Student: The target is a CoA-binding domain-containing protein from Bacteroidota.

Target sequence: MGKTLIIGASSDTGRYSYLAAQELLAYGHEIELIGRKPDVIFGKKIETQKKDFEDIDTVTLYISDKFQPEYYKYVVSLNPRRVIFNPGTENPEFEELLIQNDIHVEEACTLVMLKTGQY

Starting minibinder: SEEQKRIIREAFRELQEAADNPDKVIKILKRYIAEHPSLAPKFGAILEVMEELKKAGLHEEEFLKKLFKDAERQLLDSVERNQ

Computed backbone of the complex, before any changes:
């Protein structure tokens, strides 16, 4: 059972990624957090650098396509089973790269996946 | 079933048109849940998300339109797999 990495994590309760972190934990999933500002939420540190996390099953993206290129190599190196592109984060270039590296691509809202039992 | 798919497409067309008004979105979802018991679990999941987003103030129209596009595809795929 692997962990979920949230890229675009924030301690701002007015952000979709904050709600996603909260709901992932509520559904019993382990999380790791990468974001722009260091903080601690739900007992987890928001890492500001591309830490080499172990056992990442899922990467869920909460950053727009223009901020994603710096993460291409990093996400591929984590070798997750899948990457989820939440609404507004869609990126055909990154999706193609992931598919070519045998990583499943999902354009979906993480919250909808949790509530429908598809996560 | 093709009838379930038709109902899902119709619901999301209405939701897209109402995306600027979260109260109207919730009202539409409640109506489809009442009218279509076989799809109530699917529409109910979307309703739960909308209630959480509304409570958190996270209901920008453009975000909701994209969420509904993805959710429609997810629900259509789930009906296709369960035939």
């Amino acid at each position: 059972m692997g962990k979920t990495l949230i890229i675009g994590a924030s301690s701002d309760t007015g952000r979709y990624s904050y709600l996603a972190a909260q709901e992932l934990l509520a559904y019993g999933h382990e999380i790791e957090l990468i974001g722009r500002k260091p903080d601690v939420i739900f007992g987890k540190k928001i890492e500001t650098q591309k830490k080499d996390f172990e056992d990442i099953d899922t990467v869920t993206l909460y950053i727009s396509d223009k901020f994603q290129p710096e993460y291409y190599k990093y996400v591929v190196s984590l070798n997750p089973r899948r990457v989820i592109f939440n609404p507004g984060t869609e990126n055909p270039e990154f999706e193609e790269l992931l598919i070519q590296n045998d990583i499943h691509v999902e354009e979906a809202c993480t919250l909808v996946m949790l509530k429908t039992g598809q996560y | 079933s093709e009838e379930q798919k038709r109902i899902i497409r119709e619901a999301f067309r209405e939701l897209q048109e109402a995306a600027d008004n979260p109260d109207k979105v919730i009202k539409i979802l409640k109506r489809y849940i009442a009218e279509h018991p076989s799809l109530a679990p699917k529409f109910g999941a979307i309703l739960e998300v909308m209630e959480e987003l509304k409570k958190a103030g996270l209901h920008e129209e453009e975000f909701l339109k994209k969420l509904f596009k993805d959710a429609e595809r997810q629900l259509l795929d789930s009906v296709e797999r369960n035939q």

All structures and effects on binding here are computed, not measured.

Is binding up, down or flat after the binder edit F63E?

Tutor: Down, in the prediction. F63, on the binder's fourth helix, rests against the target's Y16 and P87, while glutamate only grazes them. Binder L67 also loses target V112, though Q74 gains contacts. A charged group is probably a poor partner for those two rings, so the starting design stays.

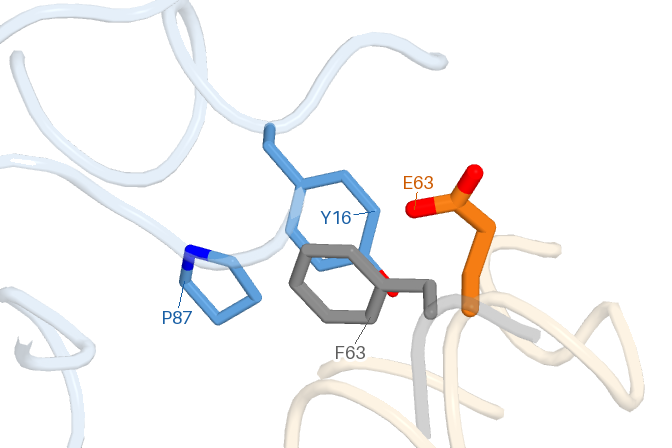
F63E beside target Y16 and P87, with the old side chain gray, the new one orange and target residues blue. These views use one predicted model apiece and draw its polar contacts as dashes; only those that persist from model to model count as bonds in the text.

Student: Do A45V and E52V together reduce the binder's affinity for the target?

Tutor: Yes, predicted affinity decreases. Both sit on the third helix. Valine at 45 touches target K115 and T116, just as alanine does. Valine at 52 meets target L19 and removes a negative charge near target E23, but gives up a salt bridge to K115. The loss cannot be assigned to either edit, and neither is kept.

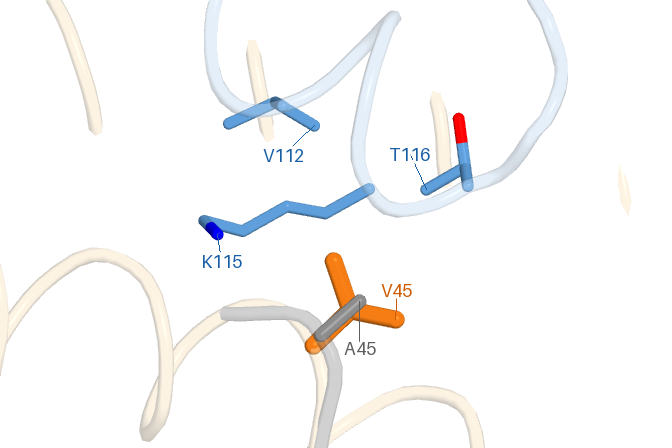
A45V with target V112, K115 and T116.

Student: Do L58F and F63H make the binder–target association less stable?

Tutor: Yes, the modelled association becomes less stable. From a binder loop, L58 lies against target G14, R15, Y16 and L19, and its backbone hydrogen-bonds to Y16. Phenylalanine retains only the packing with G14 and Y16. Histidine at 63 keeps target Y16 but loses P87. Either edit could be loosening the fit, and both are dropped.

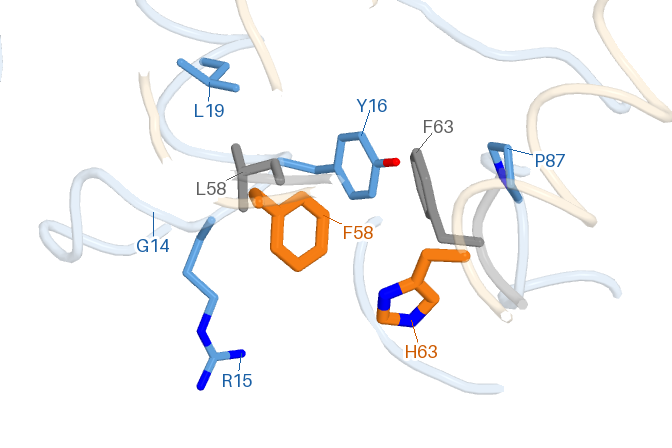
L58F and F63H with target G14, R15, Y16, L19 and P87.

Student: Is binding diminished in the design with V49M and E52K?

Tutor: Yes, it is predicted to be diminished. Methionine at 49, on the third helix, has the same target partners as valine: L111, V112 and K115. Lysine at 52 forms a salt bridge with target E23 but puts a positive charge near K115, trading one repulsion for another. Elsewhere, binder I46 loses target V112 while A71 and Q74 gain it. The two effects cannot be separated, and the starting design stays.

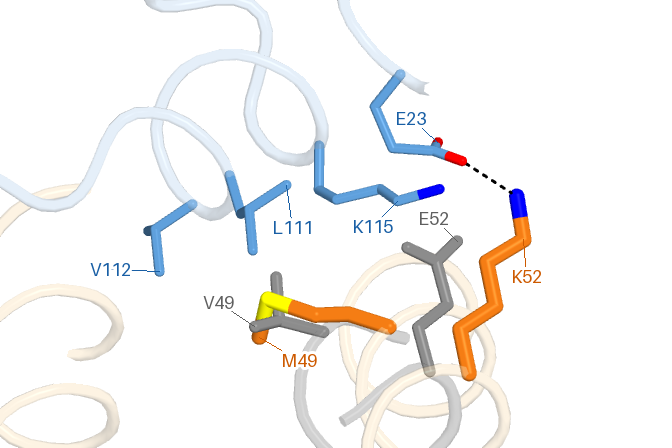
V49M and E52K with target E23, L111, V112 and K115.

Student: Up, down or flat: binding after R73N?

Tutor: Flat, as computed. R73, on the fourth helix, hydrogen-bonds to the backbone of target E107, whereas the shorter asparagine makes no lasting contact. That bond apparently contributes little here. The edit is not carried forward.

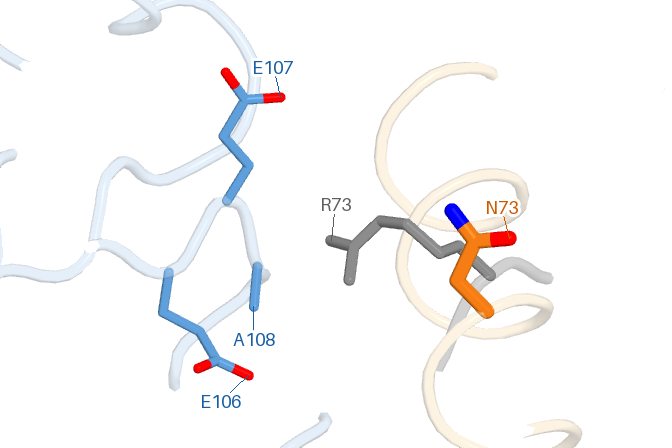
R73N with target E106, E107 and A108.

Student: Does combining E48Q with L67H reduce affinity?

Tutor: Yes, predicted affinity falls sharply. In the starting design, E48 on the third helix forms a salt bridge with target K115, and L67 on the fourth sits against target C109 and V112. The edited binder cannot be placed reliably on the target, so its contacts are unknown. Losing a charge pair or making a hydrophobic contact polar could each hurt. Neither edit is kept.

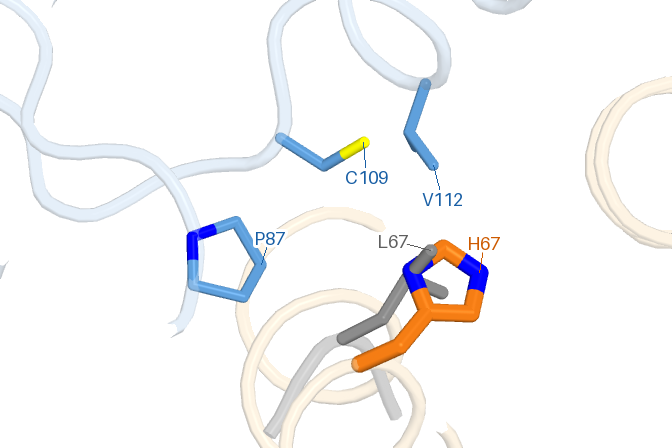
L67H with target P87, C109 and V112.

Student: Does S78I make the association less stable?

Tutor: No, it is predicted to become much more stable. Serine, late in the fourth helix, hardly reaches target Q118, while isoleucine settles against it. Binder A71 also gains target V112, although L58 loses target L19. The larger nonpolar side chain plausibly buries more surface, and may suit the helix better than serine. This becomes the best design so far, and the next edit builds on it.

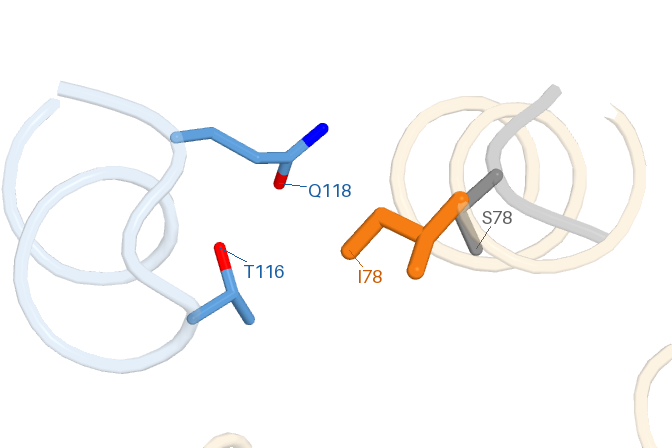
S78I with target T116 and Q118.

Student: Is binding diminished in the E48Y design?

Tutor: Yes, greatly, according to the prediction. Tyrosine touches target E23 and K115 and hydrogen-bonds to E23, but cannot replace the salt bridge to K115. Binder E52 loses its own bridge to that lysine, and V49 loses contact with it too. The new contacts seem a poor exchange for pairing with K115's charge, so E48 stays.

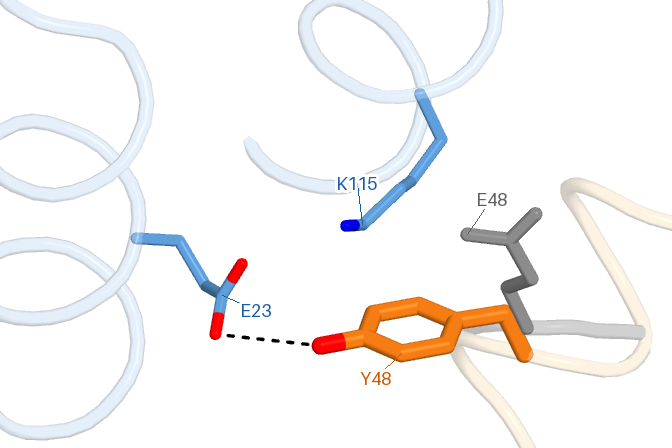
E48Y with target E23 and K115.

Student: With S78I in place, is binding up, down or flat after F63E?

Tutor: Far down, in the model. Glutamate still touches target Y16 but lacks phenylalanine's contact with P87, and binder K66 also comes away from that proline. Contacts gained elsewhere do not compensate. The likely cost is again a charge pressed against a largely nonpolar surface. F63 stays.

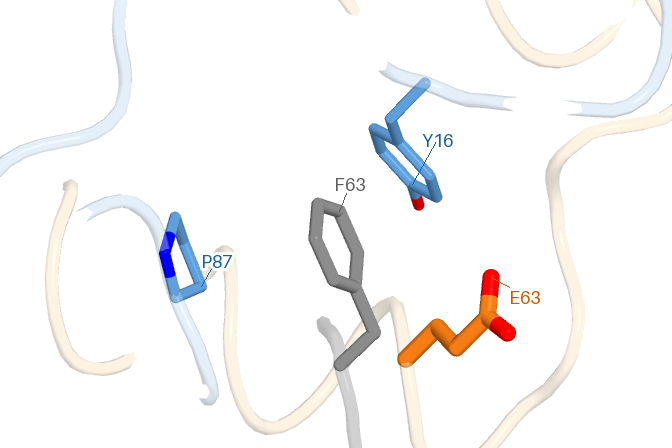
F63E with target Y16 and P87.

Student: Does F63N reduce the binder's affinity?

Tutor: Yes, computed affinity decreases. Asparagine also holds target Y16 and loses P87, while binder A71 loses target V112. Since asparagine is neutral, charge is probably only part of the story: a small polar side chain seems ill suited here too. The edit is dropped.

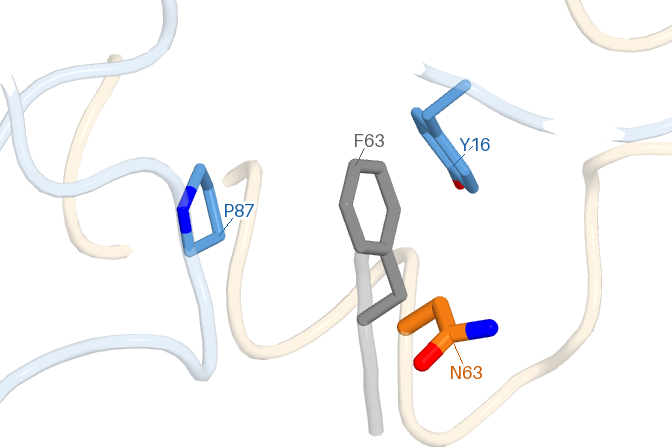
F63N with target Y16 and P87.

Student: Do V49H and K66T make the association less stable?

Tutor: Yes, far less stable, as modelled. In the best design so far, V49 nestles among target L111, V112 and K115, and K66 on the fourth helix touches target P87. No dependable arrangement of the complex emerges after the edits. A bulkier, polar histidine may fit badly in valine's place, but K66T could contribute as well. Neither is kept.

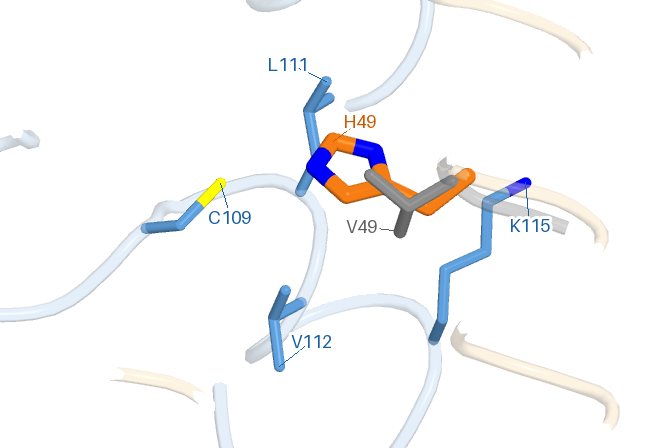
V49H, laid onto the earlier design's pose, with target C109, L111, V112 and K115.

Student: Is binding diminished in the E52L design?

Tutor: No, predicted binding is enhanced. Glutamate pairs with target K115 but sits near the negative E23. Leucine gives up the salt bridge and lies against E23 without repulsion, and binder L58 regains target L19. Charge relief and leucine's reach probably both matter, since the earlier valine does not touch E23, though its partner edit clouds that comparison. E52L joins S78I in the best design so far.

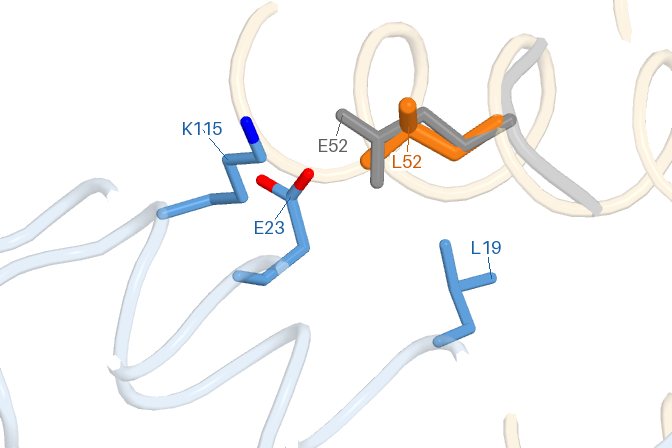
E52L with target L19, E23 and K115.

Student: Up, down or flat: binding after K42L and D70T?

Tutor: Up, in the prediction. On the fourth helix, D70 lies near two target acids, E90 and E107. Threonine removes that charge, keeps target A108 and adds P87. On the third helix, K42 has no regular partner, and leucine only brushes target T116. Binder Q74 and R81 gain hydrogen bonds to the target's C109 backbone and Q118, respectively, while K66 and L67 each lose a contact. Reduced repulsion is a plausible explanation, but neither edit appears alone. Both are carried forward.

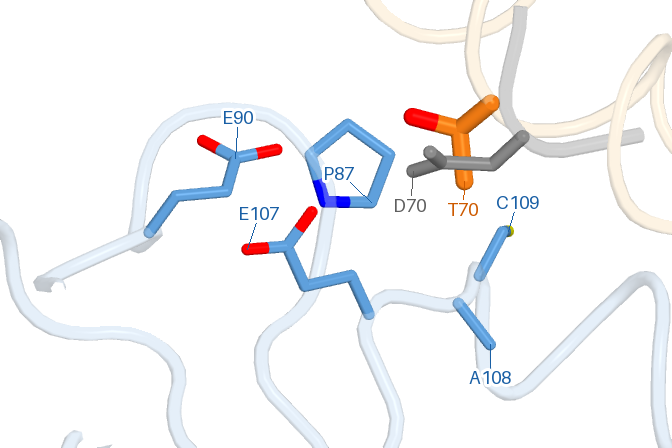
D70T with target P87, E90, E107, A108 and C109.

Student: Does F63Y reduce affinity?

Tutor: No, predicted affinity seems steady. In the best design so far, F63 rests only on target Y16, while tyrosine reaches P87 as well. Keeping the aromatic ring probably preserves what matters, and the added hydroxyl brings no clear benefit. F63 stays.

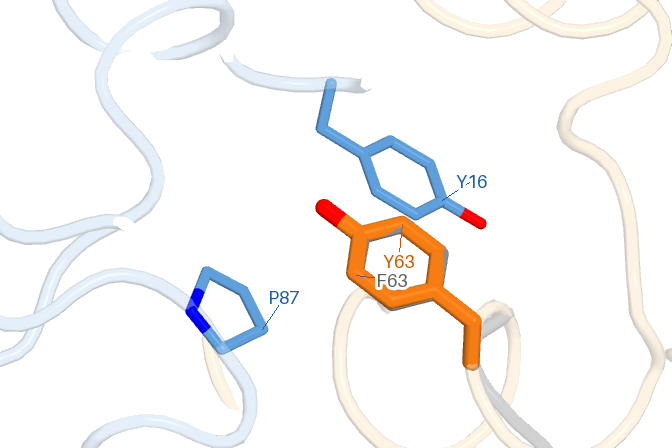
F63Y with target Y16 and P87.

Student: Does L67F make the association less stable?

Tutor: No, computed stability is about the same. Leucine now touches target C109, and phenylalanine touches both C109 and V112. There appears to be room for a larger hydrophobic group, but the extra contact yields no evident gain, so L67 stays.

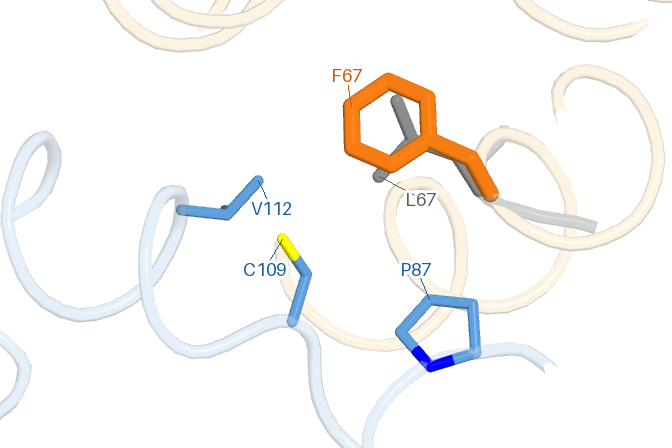
L67F with target P87, C109 and V112.

Student: Is binding diminished in the F63V design?

Tutor: No, it is predicted to be undiminished. Valine keeps the contact with target Y16, so a ring seems unnecessary in this design. Set beside glutamate, asparagine and tyrosine, it suggests that nonpolar surface is what counts, although the first two appear in earlier backgrounds. The edit is not adopted.

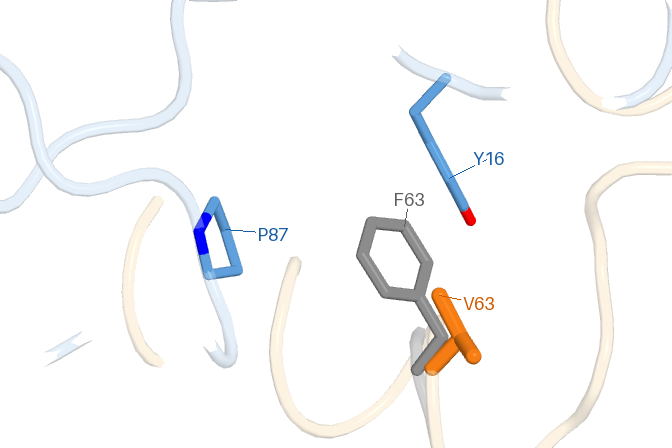
F63V with target Y16 and P87.

Student: Is binding up, down or flat after I46F?

Tutor: Flat, as modelled. From the third helix, isoleucine and phenylalanine both lean on target V112. The ring finds no additional partner, which may explain why its bulk makes little difference. I46 stays.

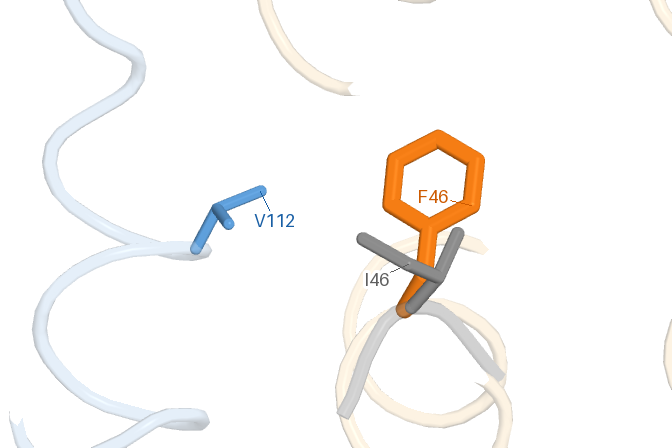
I46F with target V112.

Student: Which design is best overall?

Tutor: The one carrying K42L, E52L, D70T and S78I. It is predicted to bind far better than the start, and its interface is modelled with confidence.

Its sequence: SEEQKRIIREAFRELQEAADNPDKVIKILKRYIAEHPSLAPLFGAILEVMELLKKAGLHEEEFLKKLFKTAERQLLDIVERNQ

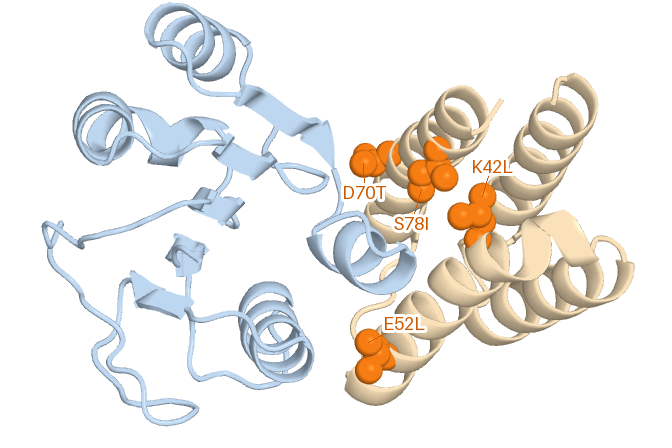
The whole final complex, with the target pale blue, the binder pale orange and the side chains that differ from the start as orange spheres.

Student: What does this target want from a binder?

Tutor: The predictions favor nonpolar side chains over two target patches. Binder I46, V49 and L67 cover the target's C109, L111 and V112, while binder L53, L58 and F63 gather around target Y16, with L58 adding a backbone hydrogen bond. Phenylalanine is tolerated at 46 or 67, as is tyrosine or valine at 63, without clear gain.

Around those patches, they favor glutamate at 48 to pair with target K115, leucine at 52 beside target E23, and isoleucine at 78 against target T116 and Q118. Neutral threonine at 70, near the target's acids, is favored in combination with leucine at 42. Binder Q74 and R81 supply hydrogen bonds. R73 ends up in a salt bridge with target E107, though it seems dispensable in the starting design.

They argue against glutamate or asparagine at 63 and tyrosine at 48. Histidine at 49 or 67 and phenylalanine at 58 also look risky, with less certainty, because each appears only alongside another edit.